# Nanobody recognition of a ribonuclease P protein surface

A surface rich in arginine and lysine poses a mixed chemical problem. These side chains end in positive charges that are costly to take out of water, yet their long stems can pack like hydrocarbon. The site studied here, on the ribonuclease P protein component from Hyphomicrobiales, set such residues among nonpolar ones across helices, strands and loops.

Target sequence: MRRLKKRAQFLRAARGTRVARRGFVLQAVAVADPAPGVGYTVTKKVGNAPQRNRIKRRLREAVRACAGGFSGNHDYVLIGRRESLEQPFEALTGDLAKALGRIHGQPGGQGKQPARQRQAALRRSGDDV

Starting nanobody (VHH): QLQLQESGPGLVKPSETLSLTCTVSGGSIDPDFYPWGWIRQPPGKGLEWIGHIGFLGVTNYNPSLENRVTISVDTSKNQFSLKLSSVTAADTAVYYCARVEYYYAGGPKVDIDYRGQGTLVTVSS

Predicted complex (target, then binder):
């Protein structure tokens, strides 16, 4: 997988599809490159430099374990959250696999996963919900 | 528990700017982890997504409104805002501020996990 390094790549992914989990936010955007690209960021408010580096290492290892779920023609960004520092690794990889499944499944294919306080679904640009 | 409260004028004249503020309590605005945004419900119609602001300050706006909309955040006050310029009677609606849980860029759907009670804004002479 390609490693995302340029700020413009992170800005483009921030306009893409987004799903939050306990230990990270996963963003995805369609791109022309046939190989999947993955970037990592952990903001300073999450922790000190050693803590942020550990979160990034744990996220990189989780991505490696879930490599088959990453699609070509996409860039992904993982935004690390503090909970990924202490979250069991199998929970982290399970959350990542589910997040990838939600991004690459149908928009209405939510299954039995309840939102905490779900509001009415809204259309972004048209008459389809 | 997280609470969102809209504030702003309930009456706006045509061609002027509608300006609303959402004050968040019981938790912090953190656009790095959740987008924060606005929806509205015109009289007798369904909910319409206006837009949201999220990671790196990136905004996503409803294309039908995007040339008139500005959403911004002030983390020091734990507030975010909506400005909608050049309003007409068609902009009369109940406006809600919200936290976004899921957003699909290519699809029709925005899932919201918290919203305010709503504030009616009437556009009239």
């Amino acid at each position: 997988m390609r490693r995302l390094k340029k700020r413009a790549q992170f800005l483009r992914a921030a306009r893409g599809t987004r799903v939050a989990r306990r230990g990270f936010v996963l963003q995805a955007v369609a791109v022309a490159d046939p190989a999947p690209g993955v970037g990592y960021t952990v903001t300073k408010k999450v922790g000190n430099a050693p803590q942020r580096n550990r979160i990034k290492r744990r996220l990189r290892e989780a991505v490696r374990a879930c490599a088959g779920g990453f699609s070509g023609n996409h860039d992904y960004v993982l935004i690390g959250r503090r909970e990924s520092l202490e979250q069991p690794f199998e929970a982290l990889t399970g959350d990542l696999a589910k997040a990838l499944g939600r991004i690459h499944g149908q928009p209405g294919g939510q299954g039995k996963q309840p939102a905490r306080q779900r509001q009415a679904a809204l259309r972004r640009s048209g008459d389809d919900v | 528990q997280l609470q969102l409260q809209e504030s702003g004028p309930g009456l706006v004249k045509p061609s002027e700017t509608l300006s609303l503020t959402c004050t968040v309590s019981g938790g912090s605005i953190d656009p790095d982890f959740y987008p924060w945004g606005w929806i509205r419900q015109p009289p007798g119609k369904g909910l319409e997504w206006i837009g949201h602001i999220g990671f790196l300050g990136v905004t996503n706006y409803n294309p039908s409104l995007e040339n008139r909309v500005t959403i911004s955040v002030d983390t020091s006050k734990n507030q975010f805002s909506l400005k909608l310029s050049s309003v007409t009677a068609a902009d009369t609606a109940v406006y809600y501020c919200a936290r976004v849980e899921y957003y699909y860029a290519g699809g029709p759907k925005v899932d919201i996990d918290y919203r305010g009670q709503g504030t009616l804004v009437t556009v009239s002479s």

Numbering runs sequentially along each chain and follows no antibody scheme. Every structure and effect on binding came from a predictive model's assessment of the interface, and none was measured. Each candidate was made from the working design, the best so far, and compared with it.

## 1. A105S

With A105S in CDR3, the candidate underperformed the starting design in silico. Binder A105 had rested against target G16 and hydrogen-bonded through its backbone to target T17. Serine adds only a hydroxyl, which may have been unwelcome at this close contact, but the complex could not be modelled reliably enough to tell. Alanine stayed.

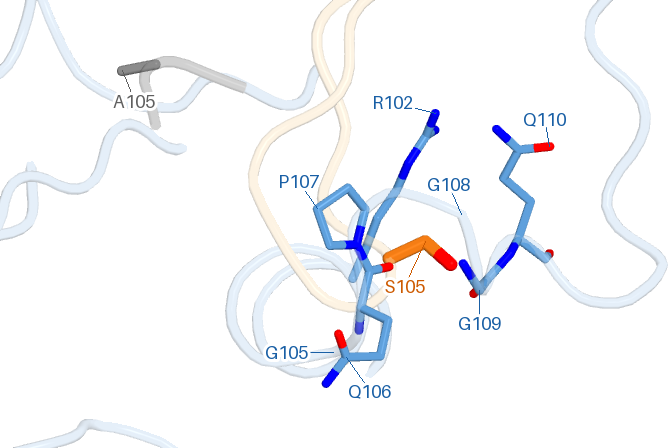
A105S is overlaid on the earlier pose, with the old side chain gray, the new one orange and target residues, including R102, Q106 and P107, blue. Only one of the repeated predictions is pictured each time, with dashes for its possible hydrogen bonds; the text goes by what most predictions agree on, which may be fewer bonds.

## 2. P35L

The CDR1 substitution P35L outperformed the starting design by a wide margin in silico and was carried forward. Leucine, like proline, lay against target R18. As the binder shifted, its E101 gained a salt bridge to target R102, while its Y102 and Y104 lost their packing against target T17 and P107, respectively. Leucine's longer reach may have suited the arginine stem, or removing the proline ring may have let the loop settle differently.

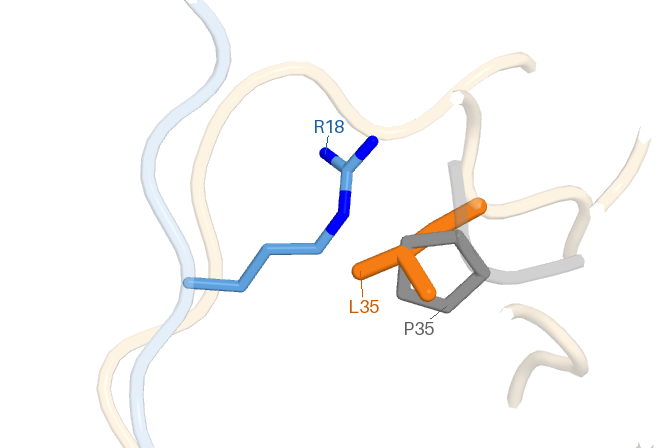
P35L is shown beside target R18.

## 3. Y104D

Y104D, in CDR3, roughly matched the working design in silico and was not kept. The tyrosine had only grazed target T17 and I103, and aspartate similarly brushed target T17 and R124. In the adjusted pose, binder Y102 regained contact with target T17. Tolerance of so different a side chain suggested that the ring had contributed little.

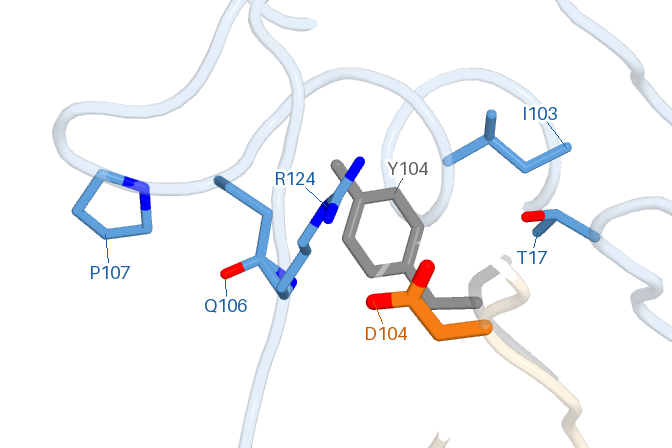
Y104D appears with target T17, I103 and R124.

## 4. Y102G

The candidate carrying Y102G in CDR3 underperformed in silico and was set aside. Binder Y102 had leaned on target V19 and R102, whereas glycine scarcely reached target R18. The pose moved, and the salt bridge from binder E101 to target R102 disappeared. An aromatic ring can cover both a valine and an arginine stem, so losing that cover and the ion pair plausibly explained the decline.

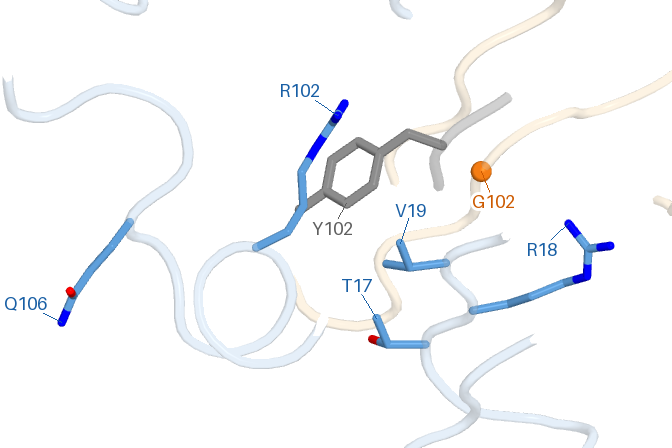
Y102G is drawn with target R18, V19 and R102.

## 5. P31L, Y102G and Y104D

Together, P31L in CDR1 and Y102G and Y104D in CDR3 outperformed the working design in silico, and all three were carried forward. Binder position 31 had no persistent target contact before or after. G102 again gave up the packing on target V19 and R102, D104 only skimmed target T17, and binder E101 lost its salt bridge.

The gains lay in CDR1. Binder D32 now touched and hydrogen-bonded to target T43, and binder F33 exchanged target V25 for G80. Replacing the proline may have let these neighbors reseat, but P31L was never tried alone, so the credit belonged to the combination.

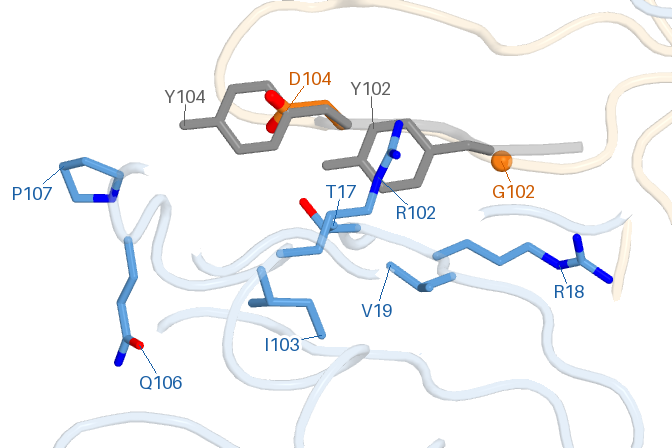
Y102G and Y104D are shown near target T17, R18, V19 and R102.

## 6. L35T, P108R and D111L

Combining L35T in CDR1 with P108R and D111L in CDR3 gave a candidate that greatly underperformed in silico and was dropped. Threonine kept little of leucine's contact with target R18. Arginine, replacing an unengaged proline, merely grazed target P114 and R118. Binder L111 met target A121 but could not reproduce aspartate's salt bridge to target R102.

In the shifted pose, binder Y103 gained contacts, while F33 and F55 lost target G80 and A14, respectively. Poorer packing and a more positive binder facing a basic target could both have contributed.

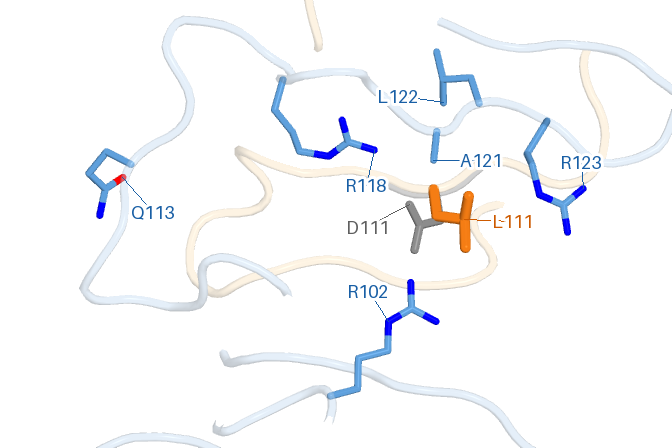
D111L is pictured with target R102, A121 and L122.

## 7. D113W

D113W, at the end of CDR3, underperformed severely in silico. Binder D113 had formed a salt bridge with target R116, and the tryptophan variant yielded no dependable pose. Loss of the charge, the bulk of the indole or both may have been responsible. Aspartate was retained.

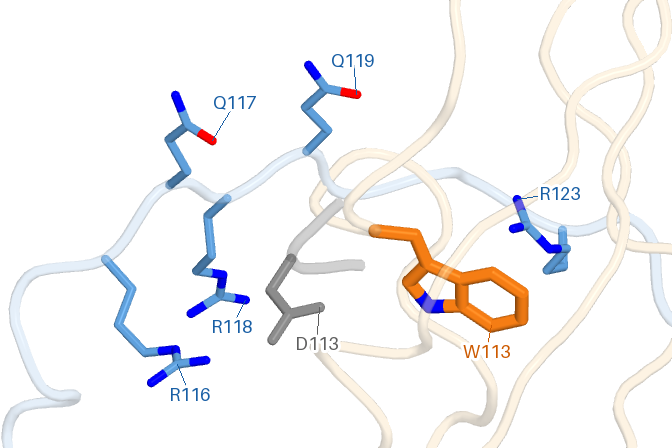
D113W is superimposed on the earlier pose near target R116, R118 and Q119.

## 8. D32N

The CDR1 substitution D32N underperformed the working design by a large margin in silico and was discarded. Aspartate had nestled against target T43 and K45, hydrogen-bonding to the threonine and pairing with the lysine's charge. Asparagine showed only a backbone hydrogen bond to target R18, and binder F33 also lost target K45 as the pose changed. Because the two side chains are nearly the same size, the negative charge was probably what mattered.

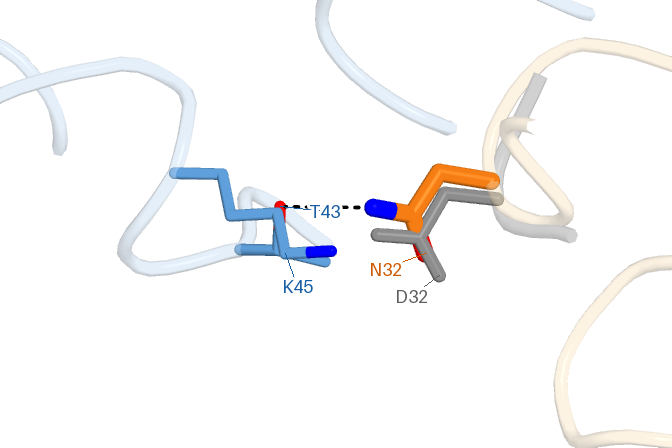
D32N is shown with target T43 and K45.

## 9. L35W

With L35W in CDR1, the candidate greatly underperformed in silico. Leucine had fitted against target R18, but with tryptophan the binder could not be placed with confidence. Since leucine had also surpassed proline, this position seemed to favor a flexible, medium-sized nonpolar residue, with too little room for an indole. Leucine remained.

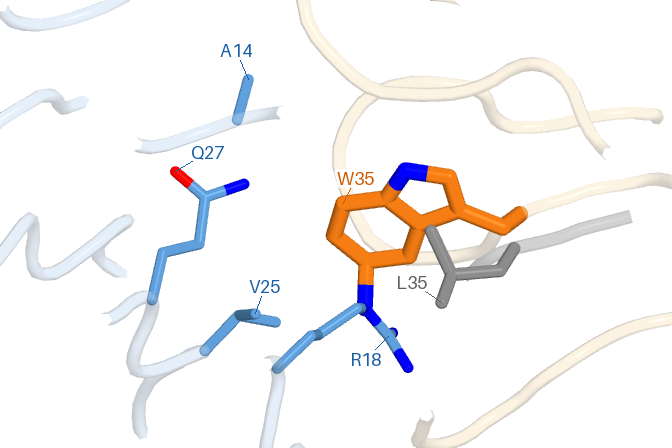
L35W appears among target A14, R18, V25 and Q27.

## 10. F33E, L35G and Y103F

F33E and L35G in CDR1, joined by Y103F in CDR3, underperformed heavily in silico, and none was kept. Binder F33 had been lodged among target K45, V46, I79, G80 and R81, with L35 against target R18. Binder Y103 had touched target G16 and paired backbone to backbone with R18.

No trustworthy pose emerged for the variant. Placing a carboxylate against nonpolar residues and deleting the leucine side chain looked more disruptive than removing a hydroxyl, although the effects could not be separated.

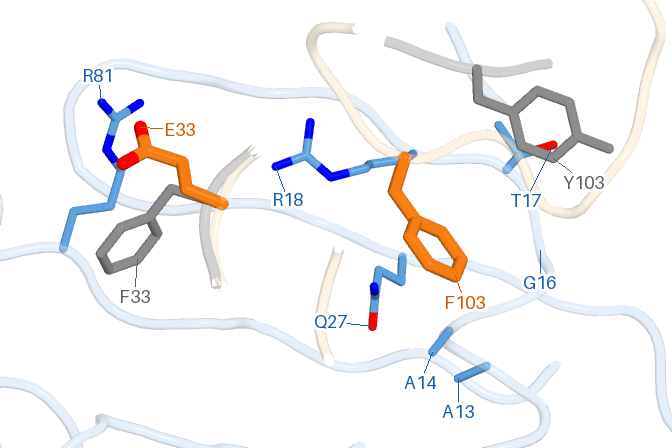
F33E and Y103F are laid onto the earlier pose with target G16, R18 and R81.

## 11. L35P, A105R and P108S

The candidate bearing L35P in CDR1 and A105R and P108S in CDR3 underperformed by far in silico and was abandoned. Local contacts changed modestly: proline still met target R18, arginine lay on target G16 with its backbone hydrogen bond moved there from T17, and binder position 108 stayed unengaged.

Elsewhere, binder Y103 gained contacts, but D32 lost its hydrogen bond to target T43 and its packing on K45, and binder F33 lost target G80. This disturbance of CDR1 fitted the earlier preference for leucine over proline, though the added arginine might also have been costly.

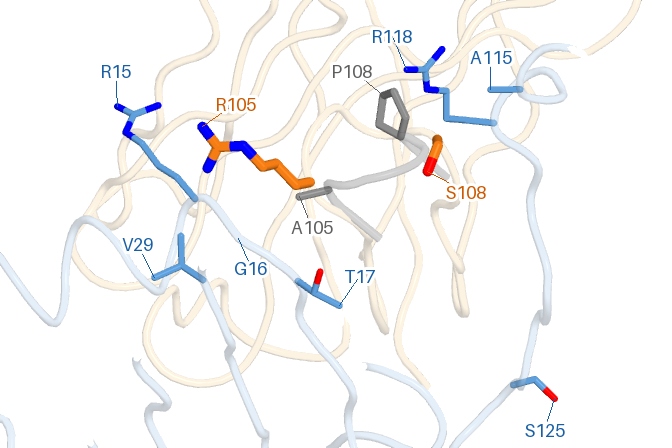
A105R and P108S are drawn with target R15, G16, T17 and R118.

## 12. A105E

A105E in CDR3 strongly underperformed in silico, leaving the working design unchanged. Glutamate preserved alanine's contact with target G16 and the backbone hydrogen bond to T17, while a shift in pose separated binder F33 from target G80. These small differences did not explain so large a loss. The target's positive charge was evidently no guarantee that an added acid would help.

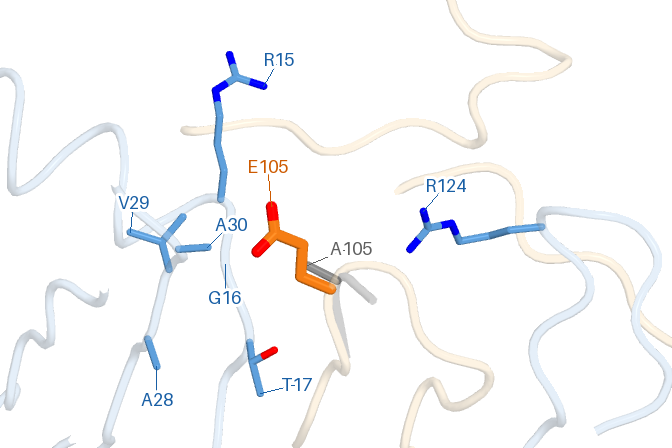
A105E is shown beside target R15, G16 and T17.

## 13. D104T

D104T in CDR3 outperformed the working design in silico and was carried forward. Threonine, like aspartate, only brushed target T17, and although the pose shifted, the contacts offered no clear explanation. With tyrosine and aspartate about equal earlier, one possibility was that a small, branched residue better suited the loop's shape.

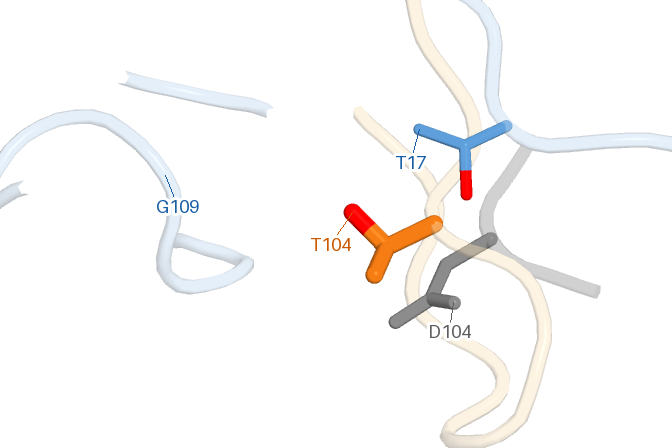
D104T appears with target T17 and G109.

## 14. A105T

In silico, the CDR3 substitution A105T underperformed and was not adopted. Threonine kept alanine's contacts with target G16 and T17 and added a side-chain hydrogen bond to T17. That bond may not have repaid the cost of taking a hydroxyl out of water. Serine, glutamate and threonine had each fallen short of alanine, suggesting a preference for a small nonpolar side chain.

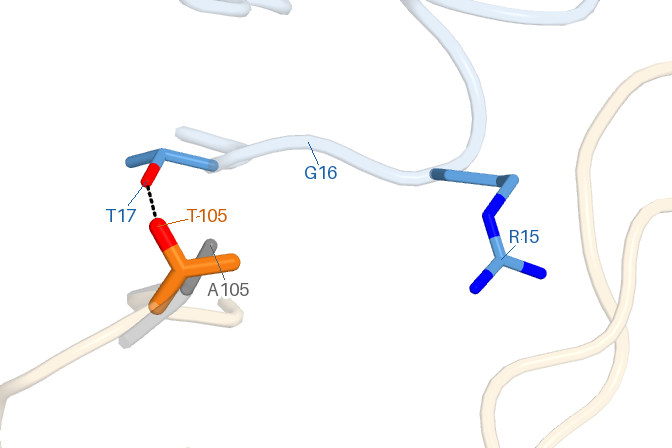
A105T is pictured next to target R15, G16 and T17.

## 15. D30Y, F55Q and N60I

D30Y in CDR1, with F55Q and N60I in CDR2, underperformed by a wide margin in silico, and the set was rejected. Tyrosine replaced a salt bridge to target K45 with simple packing. Glutamine kept phenylalanine's contacts with target A14 and I79 and hydrogen-bonded to Q27, but lost T41. Isoleucine still touched target R15, without asparagine's hydrogen bond to its backbone.

Binder D32 and F33 also ceased packing against target K45. Each substitution altered the polarity of an existing contact, and any of them could have contributed.

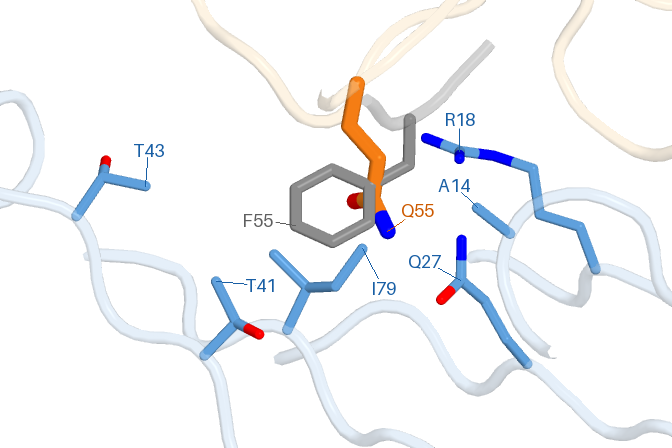
F55Q is shown among target A14, Q27, T41 and I79.

## 16. E101M, G102D and K109S

The CDR3 substitutions E101M, G102D and K109S performed about level with the working design in silico and were not retained. The original residues had made little or no target contact. In a shifted pose, binder M101 formed a backbone hydrogen bond to target R18, and S109 grazed target R118 and A121. Binder D102 lay against target V19 and R102, formed a salt bridge with that arginine and hydrogen-bonded to the backbone of target A20. Why these additions brought no predicted gain was unclear, though desolvation may have offset them.

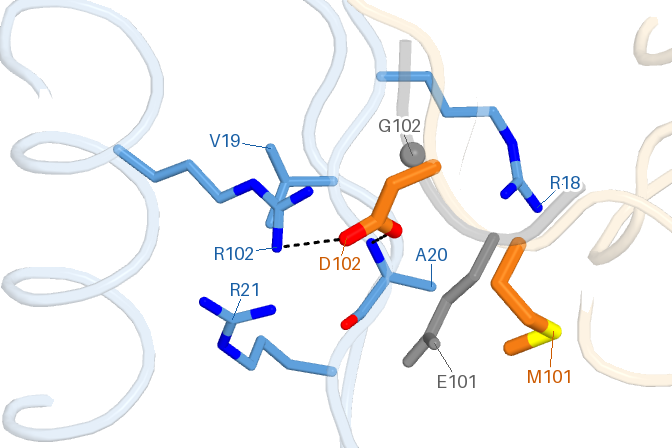
G102D and E101M are drawn with target R18, V19, A20 and R102.

## The resulting design and what the target favored

The best design overall was candidate 13, which carried P31L, P35L, Y102G and Y104T relative to the start. It far outperformed the starting nanobody in silico, and its interface was predicted with confidence.

Final sequence: QLQLQESGPGLVKPSETLSLTCTVSGGSIDLDFYLWGWIRQPPGKGLEWIGHIGFLGVTNYNPSLENRVTISVDTSKNQFSLKLSSVTAADTAVYYCARVEGYTAGGPKVDIDYRGQGTLVTVSS

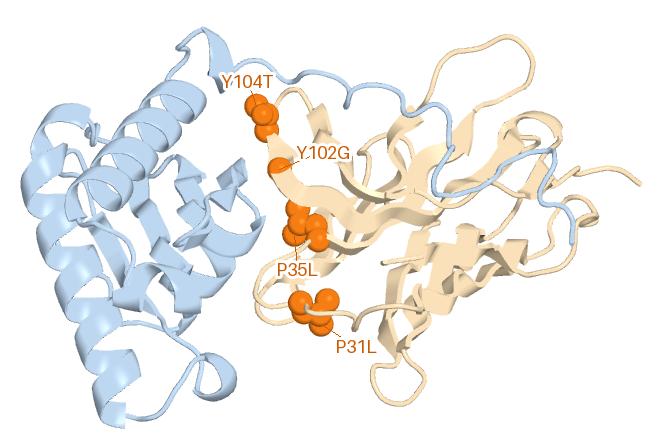
The whole final complex shows the target in pale blue and the binder in pale orange, with side chains that differ from the start as orange spheres.

The predictions favored acidic binder residues with specific partners: D30 and D32 at target K45, D111 at target R102, and probably D113, which had paired with target R116. The clearest case was D32, where even the matching amide was a poor replacement.

They also favored nonpolar cover, with binder F33 and F55 around target I79, L56 on target F10 and L11, V58 on target A14 and R15, and a medium-sized leucine at binder position 35 against target R18. Hydrogen bonds from binder N60 and the backbones of Y103 and A105 held the target stretch from R15 to R18. Of these positions, only 35 and 105 were tested singly. At the lightly engaged binder position 104, threonine was preferred.

The changes to avoid, by these predictions, were removing paired charges, putting proline or tryptophan at binder position 35, making A105 larger or more polar and, less certainly, exchanging the interface phenylalanines for polar residues.